# Editing a minibinder against a HEAT repeat domain-containing protein

The target is a HEAT repeat domain-containing protein with this sequence: MNGNGNNFSNWEGEAFEEMLFDYLDNGYLENIITFFEHEPEQIKLIPKMLADERLRVKVGAFAIIEELKVKNPVALQEIVPDIIKLLNSKEKNVRGDAAYALEIIGNKEARPALIEALTKEEDPQVKEFIEDALKSIQ

The starting binder is: SKEELEAQKERLIKLYKRELRALKHSLKFAEESGDPEKVEEVLSVKPEIREKYQPEIAFYEYLIEKV

Computed backbone of the complex, before any changes:
């Protein structure tokens, strides 16, 4: 009986999220793209995927961002603030990945955050990614 | 139909290229870090991505040629 099972969805949300990330880690990119087409509110998970330690999860997230730029650019714009927050991550790889994701998305509203991040950034590789994003975003 | 087969092939090529671009970004990061273990990790994923896509693309190319 599923009519009033919305409390199950909150409890299962963490287990479901873990399953999605495991799917990406195992290379099931098309399955996750299809899921986001049917559940567009779940696109909010993409910033978490960018912050994941597993390389295949990050590779999948970038590919999904490119797909959404074509198929659902409005929903993609809604996650830009959460990706901007990743520019403040303690991990340089996450900061660099965030800058690259913002470059792919191309939202000019991210420029002020990228400029601020550049002034604070001390890692030369991350600086380069931020500068590349600023050159691409107008 | 031939149009449907071409569309499936092009979808696979598109996704393949997207994964390779993401991997190229990760490789640049790893190379500039100077950590050979991170470079090796990234390089180990490239054949996995290739084996995911190239056989399927070749199969669709074969089917298209037979139509």

All structures and binding effects here are model predictions, and experiments might show something different.

## Contacts along both binder helices

Round 1 puts glutamine in place of the binder's Lys28, leucine in place of Val42 and glutamine in place of Ile49. Lys28 forms salt bridges with target Glu128 and Asp132 and rests on Phe129, Val42 contacts target Leu55, and Ile49 grazes target Val59. Predicted binding is much weaker. The model cannot place this variant reliably, so lost charge pairing is only one possible cause.

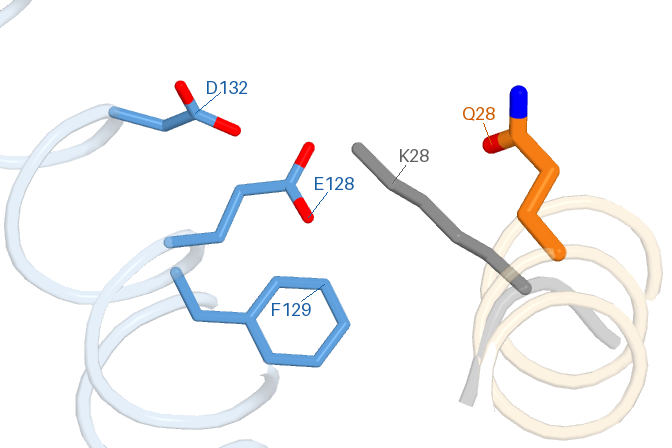
Glutamine (orange) in place of binder Lys28 (gray), overlaid on the earlier pose, with target Glu128, Phe129 and Asp132 in blue. Throughout, dashed lines are the polar contacts of just the one model drawn; a bond that most other predictions lack is treated as absent in the text.

Round 2 tries asparagine in place of Arg11, which pairs with target Glu30, and leucine in place of Phe29, whose ring lies among target Lys92, Asn93, Gly96, Gln125, Val126 and Phe129. By the model, this variant is far less likely to bind. No dependable complex emerges. Leucine may underfill the ring's site, though either edit could be responsible.

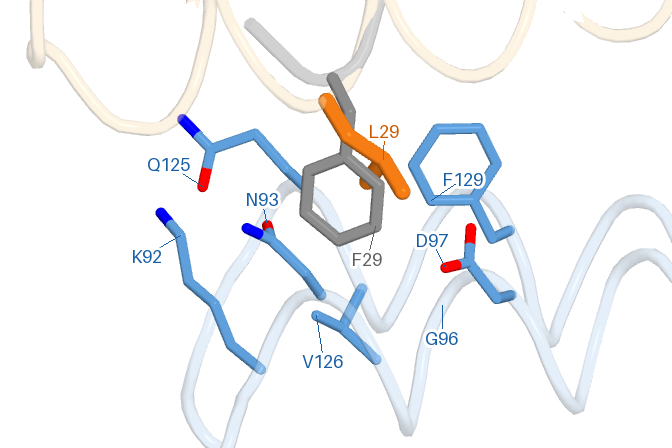
Leucine in place of binder Phe29, with target residues including Asn93, Gly96, Val126 and Phe129.

Round 3 brings phenylalanine in place of Glu32 and methionine in place of Lys52. Glu32 contacts target Gln125, with a backbone hydrogen bond, and sits near target Glu128. Lys52 hydrogen-bonds to the backbone of target Gly27, close to Arg56. Predicted binding is stronger, and this becomes the current lead. Phe32 lies against target Pro124 and Gln125, while Met52 stays against Gly27. Binder Arg11 gains a salt bridge to target Glu67, and binder Lys28 loses its bridge to Glu128. Each edit removes a like-charge pairing, which plausibly explains the gain.

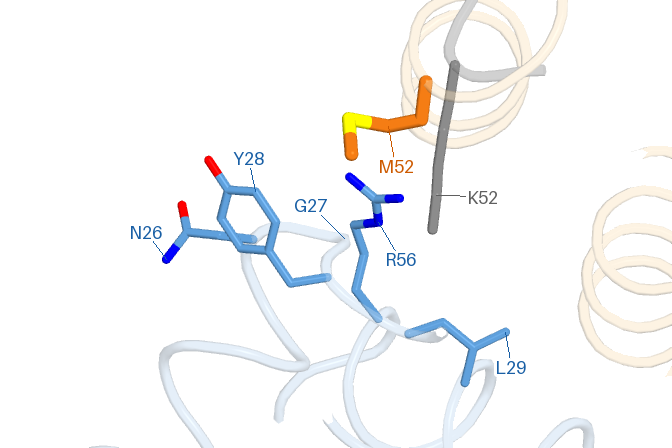
Methionine in place of binder Lys52, near target Gly27, Tyr28 and Arg56.

## Helix 1 and the target's acidic patch

Round 4 tests lysine in place of Arg18 and threonine in place of Val42. Arg18 lies over target Ala63 and bridges to Glu66 and Glu67, while Val42 meets target Leu55. The pair is predicted to diminish binding sharply. There is no trustworthy pose to inspect, but a polar hydroxyl may suit the leucine contact poorly, and lysine may not reproduce arginine's geometry.

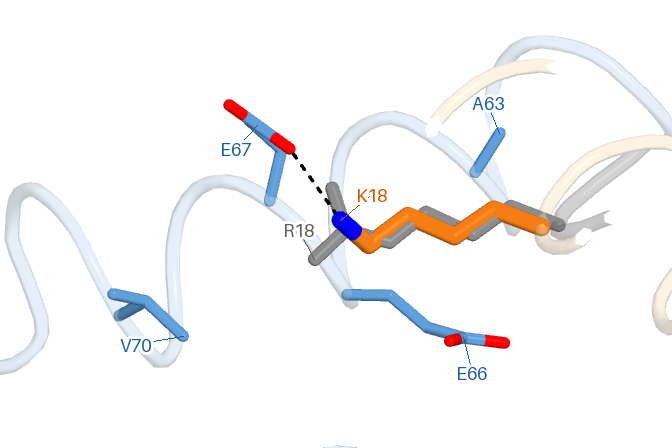
Lysine in place of binder Arg18, with target Ala63, Glu66, Glu67 and Val70.

Round 5 combines alanine in place of that same Arg18, glutamine in place of Glu19 and glycine in place of Phe32. Glu19 rests on target Leu29 and Val59, and Phe32 on target Pro124 and Gln125. The result is expected to be a much weaker binder, and its position on the target is uncertain. Glycine removes a contact surface and tends to destabilize helices, but the three effects cannot be separated.

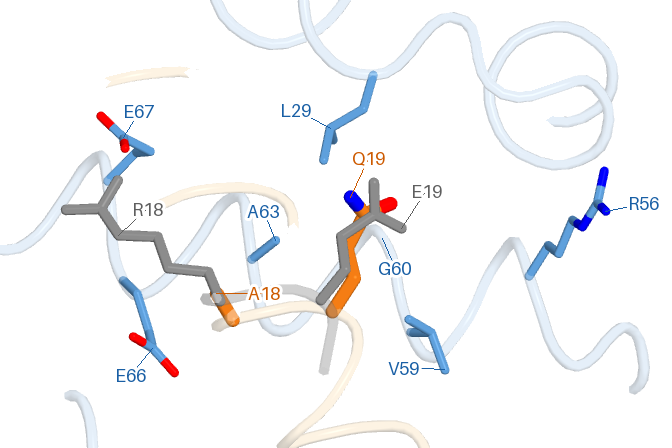
Glutamine in place of binder Glu19 and alanine in place of Arg18, with target Leu29, Val59, Glu66 and Glu67.

Round 6 pairs tyrosine in place of Arg11 with alanine in place of Arg18. Arg11 bridges to target Glu30 and Glu67 but sits near the positive Lys71, and Arg18 bridges to target Glu66 and Glu67. Predicted binding is much stronger, so both edits join the current lead. Tyr11 lies against target Glu30 and Glu67 and hydrogen-bonds to Lys71. Ala18 touches target Ala63, and binder Gln8 gains a hydrogen bond to Glu30.

Exposed salt bridges often contribute little because water competes for the charges, so trading them for ring packing and less repulsion may pay off. Since Ala18 also appears in round 5, suspicion there shifts toward the other edits, unless alanine needs Tyr11 alongside it.

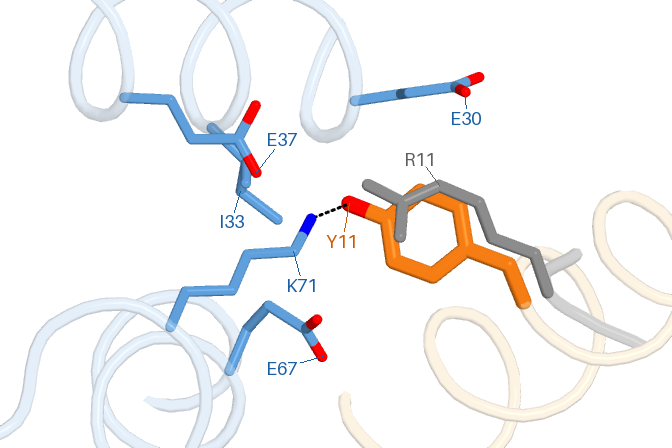
Tyrosine in place of binder Arg11, with target Glu30, Ile33, Glu67 and Lys71.

Round 7 introduces arginine in place of Lys14, which pairs with target Glu67, and glutamate in place of Met52, which touches target Gly27. Together they are predicted to boost binding, and both carry forward. Arg14 keeps the bridge, and Glu52 forms one with target Arg56. Binder Ala18, Leu23 and Ile49 gain contacts with target Glu66, Val59 and Arg56, respectively. Position 52 has now gone from positive to neutral to negative beside an arginine, which suggests that charge complementarity helps, although neither step comes alone.

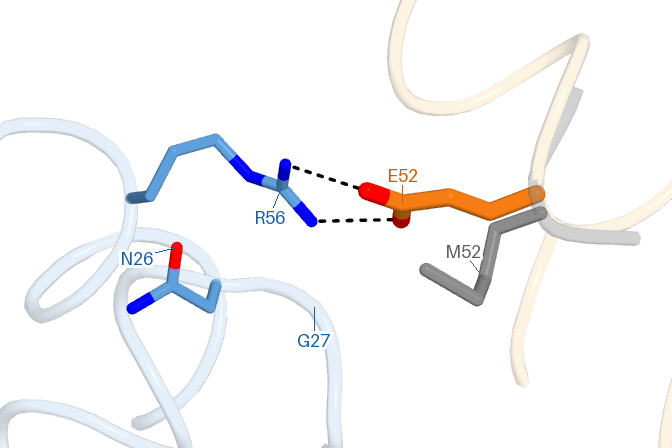
Glutamate in place of binder Met52, with target Asn26, Gly27 and Arg56.

## The rim and outer surface

Round 8 has leucine in place of Glu31, lysine in place of Glu56 and alanine in place of Val67. None of these binder residues touches the target consistently. The variant is far less likely to bind, by the model, which finds no convincing placement for it. The contacts do not explain why.

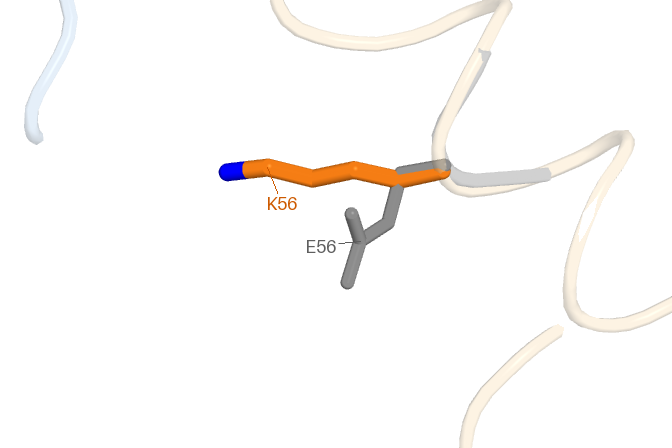
Lysine in place of binder Glu56, overlaid on the earlier pose, with no target residue close enough to draw.

Round 9 puts histidine in place of Ser33 and threonine in place of Val39, again residues without lasting target contacts. Predicted binding is much weaker, and the complex is left unresolved. Disturbed packing between the binder's own helices is conceivable, but only a guess.

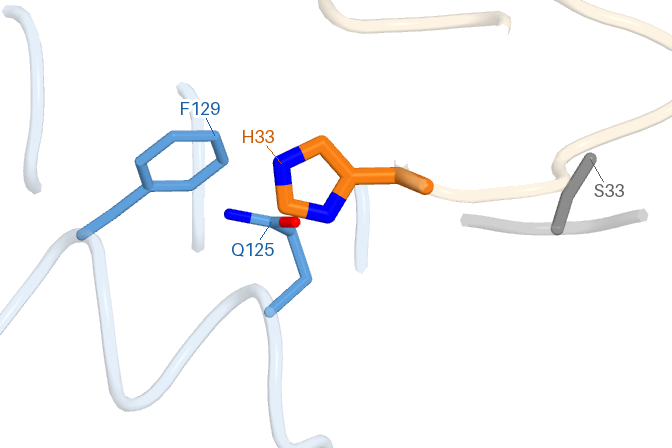
Histidine in place of binder Ser33, overlaid on the earlier pose, with target Gln125 and Phe129.

## Around target Leu55, Arg56 and Val59

Round 10 tries proline in place of Leu12, tyrosine in place of Glu19 and leucine in place of Glu52. Leu12 only brushes target Glu30. In the current lead both glutamates bridge to target Arg56, and Glu19 also rests on target Leu29 and Val59. This is expected to be a weaker binder. Tyr19 keeps that packing and adds target Gly60, and Leu52 meets target Gly27, but both bridges vanish. Binder Gln8, Leu15 and Ile49 also lose contacts. Lost charge pairing and a proline within helix 1 are both reasonable suspects.

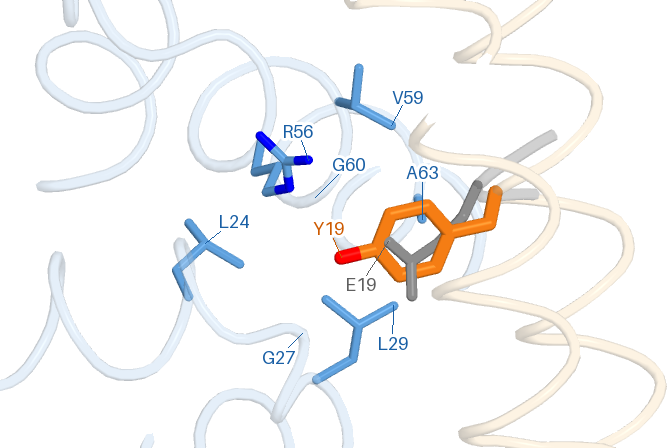
Tyrosine in place of binder Glu19, with target Leu29, Arg56, Val59 and Gly60.

Round 11 uses asparagine in place of Tyr11, methionine in place of Ala22 and lysine in place of Glu52. Tyr11 covers target Glu30 and Glu67, Ala22 sits against target Val59 and Phe62, and Glu52 pairs with target Arg56. These edits are predicted to diminish binding greatly, and no reliable pose results. Methionine may crowd a site that fits alanine, asparagine lacks the ring, and lysine returns a positive charge beside Arg56.

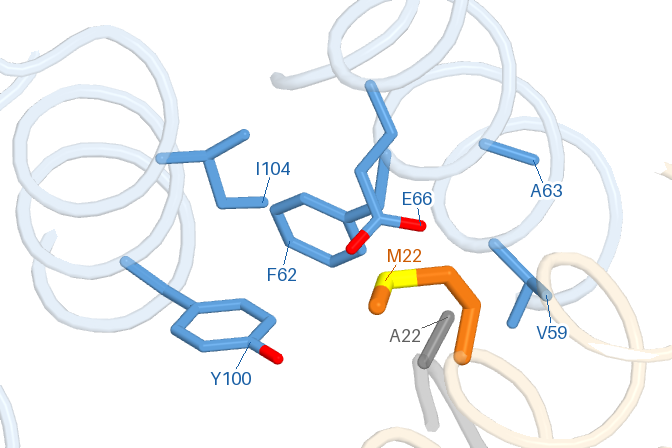
Methionine in place of binder Ala22, with target Val59, Phe62, Ala63 and Tyr100.

Round 12 tests alanine in place of Ser26, which lightly touches target Leu55 and Val59, and phenylalanine in place of Lys38, which has no regular target partner. Predicted binding is far weaker. Ala26 still grazes Leu55, and Phe38 finds no partner either. Binder Leu15 loses contact with target Glu30, and binder Glu19 loses its bridge to Arg56. These modest shifts hardly account for so large a drop.

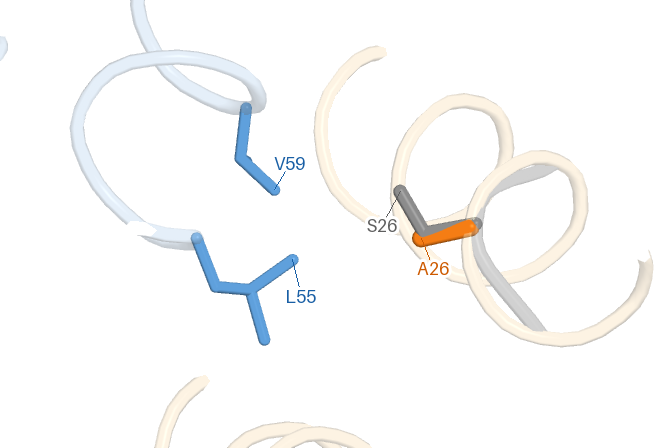
Alanine in place of binder Ser26, with target Leu55 and Val59.

Round 13 puts valine in place of Ser26, methionine in place of Glu41 and tyrosine in place of Val42. All three original residues meet target Leu55, the serine only faintly. By the model, the variant is less likely to bind. Binder Val26, Tyr42 and Leu23 now press against Leu55, but Met41 does not, and binder Leu15 loses target Glu30. Extra bulk around this leucine may shift how the helices sit.

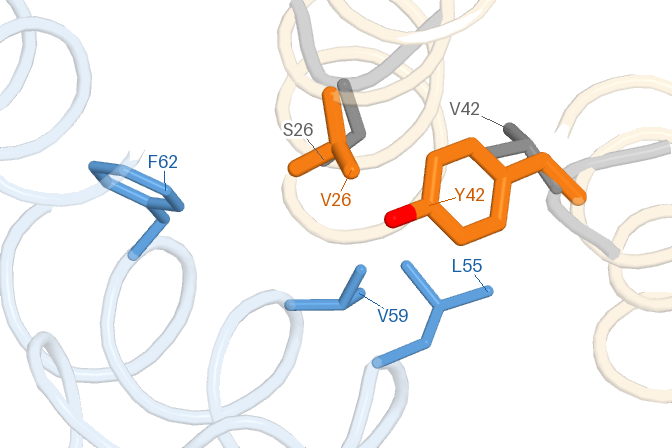
Valine in place of binder Ser26 and tyrosine in place of Val42, with target Leu55, Val59 and Phe62.

## The rings of helix 1 and the surrounding surface

Round 14 brings phenylalanine in place of Tyr11, arginine in place of Ala18 and glutamine in place of Glu52. On the target, Tyr11 touches Glu30 and Glu67, Ala18 touches Ala63 and Glu66, and Glu52 pairs with Arg56. Predicted binding is weaker. Phe11 adds target Ile33, Arg18 regains its bridges, and Gln52 hydrogen-bonds to target Gly27 and Arg56. However, binder Leu15, Leu23 and Ile49 lose packing, and binder Arg14 ends up near target Lys71. Close seating of the helices may matter more than the restored bridges.

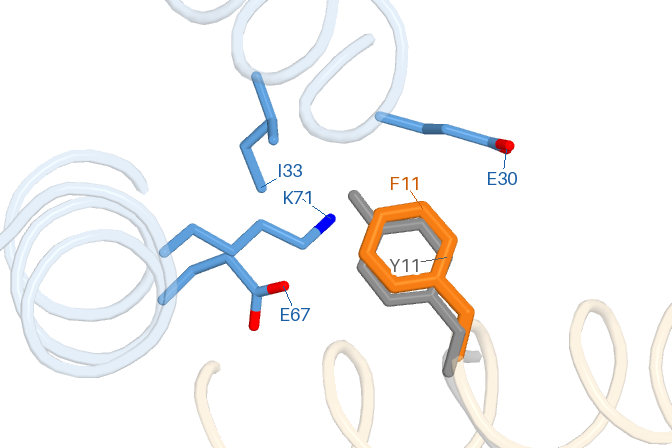
Phenylalanine in place of binder Tyr11, with target Glu30, Ile33, Glu67 and Lys71.

Round 15 combines lysine in place of Gln8, glutamine in place of Glu19 and tyrosine in place of His25. Gln8 hydrogen-bonds to target Glu30, and Glu19 bridges to target Arg56. His25 nestles among target Phe62, Tyr100 and Phe129 and hydrogen-bonds to Asp97. The combination is predicted to diminish binding. Lys8 pairs with Glu30, and Tyr25 keeps the aromatic neighbors while bonding to the backbone of target Gly96 and Asp97. Gln19 retains its packing but loses the bridge, binder Phe32 leaves target Pro124, and binder Arg14 approaches target Lys71. The shift toward positive charge may be the cost.

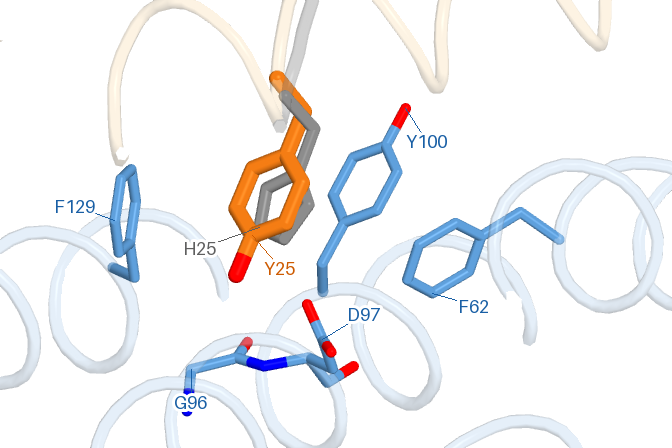
Tyrosine in place of binder His25, with target Phe62, Gly96, Asp97, Tyr100 and Phe129.

Round 16 repeats tyrosine in place of His25 in that aromatic site, now with threonine in place of Phe32, which leans on target Pro124 and Gln125. Predicted binding is about the same, and the current lead stays. Tyr25 sits much as before, with a further hydrogen bond to target Asp97. Thr32 gives up Pro124 but makes a backbone hydrogen bond with Gln125. Tyrosine therefore seems tolerated, which points toward the other edits in round 15.

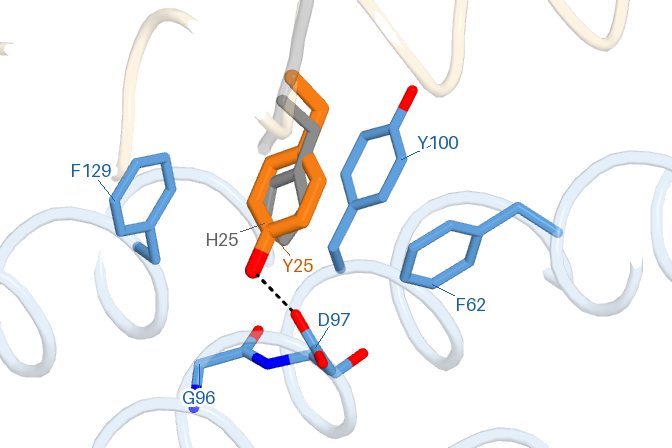
Tyrosine in place of binder His25, among target Phe62, Asp97, Tyr100 and Phe129.

Round 17 tries histidine in place of Phe32, beside target Pro124 and Gln125, and threonine in place of Glu52, the partner of target Arg56. Expected binding is essentially unchanged, and neither edit is kept. His32 holds both contacts, while Thr52 only skims target Gly27 and Arg56, and the packing gained in round 7 disappears. The bridge from position 52 seems dispensable, unless histidine compensates for it.

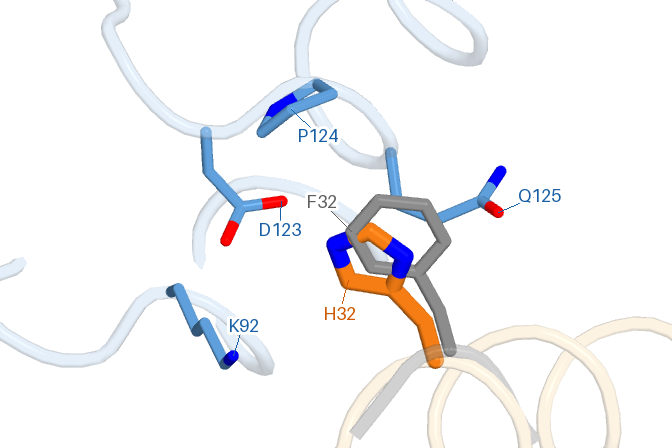
Histidine in place of binder Phe32, with target Lys92, Asp123, Pro124 and Gln125.

Round 18 puts glutamine in place of Leu20, alanine in place of Glu40 and alanine in place of Pro55, none of which keeps contact with the target. The variant is expected to be a stronger binder and becomes the current lead. The new residues also stay off the target. Binder Glu19 and Glu48 lose their bridges to target Arg56, and binder Phe32 loses Pro124, so the contacts do not explain the gain. Replacing a proline may steady helix 2.

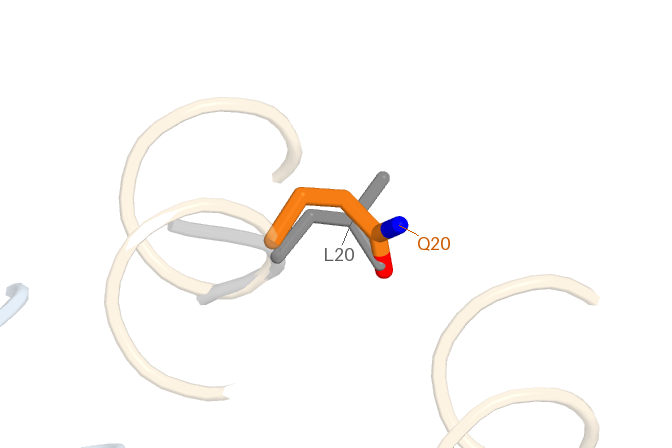
Glutamine in place of binder Leu20, with no target residue near enough to show.

## What the target wants at the interface

The best design comes from round 18, and its predicted binding is much stronger than that of the starting binder. It carries Tyr11, Arg14, Ala18, Gln20, Phe32, Ala40, Glu52 and Ala55, and its interface is modelled with confidence.

Its sequence is: SKEELEAQKEYLIRLYKAEQRALKHSLKFAEFSGDPEKVAEVLSVKPEIREEYQAEIAFYEYLIEKV

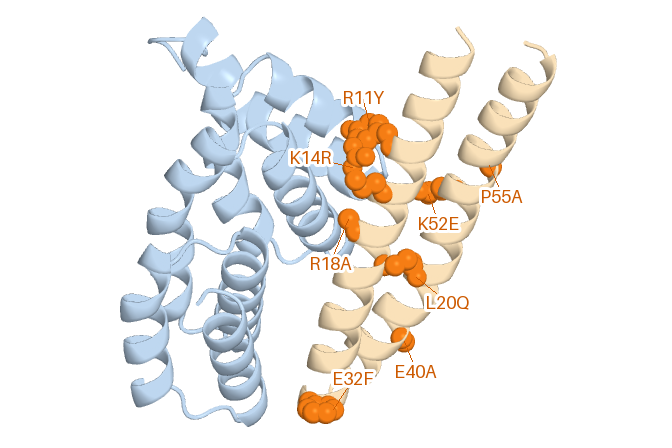
The whole final complex, with the target pale blue, the binder pale orange and side chains that differ from the start as orange spheres.

The predictions favor an interface carried mostly by binder helix 1, although every round combines edits, so individual preferences remain inferences. Facing target Glu30, Glu66 and Glu67, they favor tyrosine at binder position 11 together with alanine at 18, while arginines at 14 and 21 supply salt bridges. Further along, the best design keeps a small residue at 22 against target Val59 and Phe62, and phenylalanine at 29 against target Val126 and Phe129, with binder Lys28 pairing with target Glu128. Position 25 appears to accept histidine or tyrosine, and position 32 phenylalanine, histidine or threonine.

On helix 2, the favored arrangement has compact valines at 42 and 45 against target Leu55, and Ile49 and Glu52 beside target Arg56, although threonine at 52 can also serve.

The predictions disfavor combinations that add bulk at 22 or around target Leu55, put asparagine at 11, replace Glu19 or Ser26, return lysine to 52, or introduce proline or glycine into helix 1. Positions away from the target need care too, since edits there move predicted binding in both directions.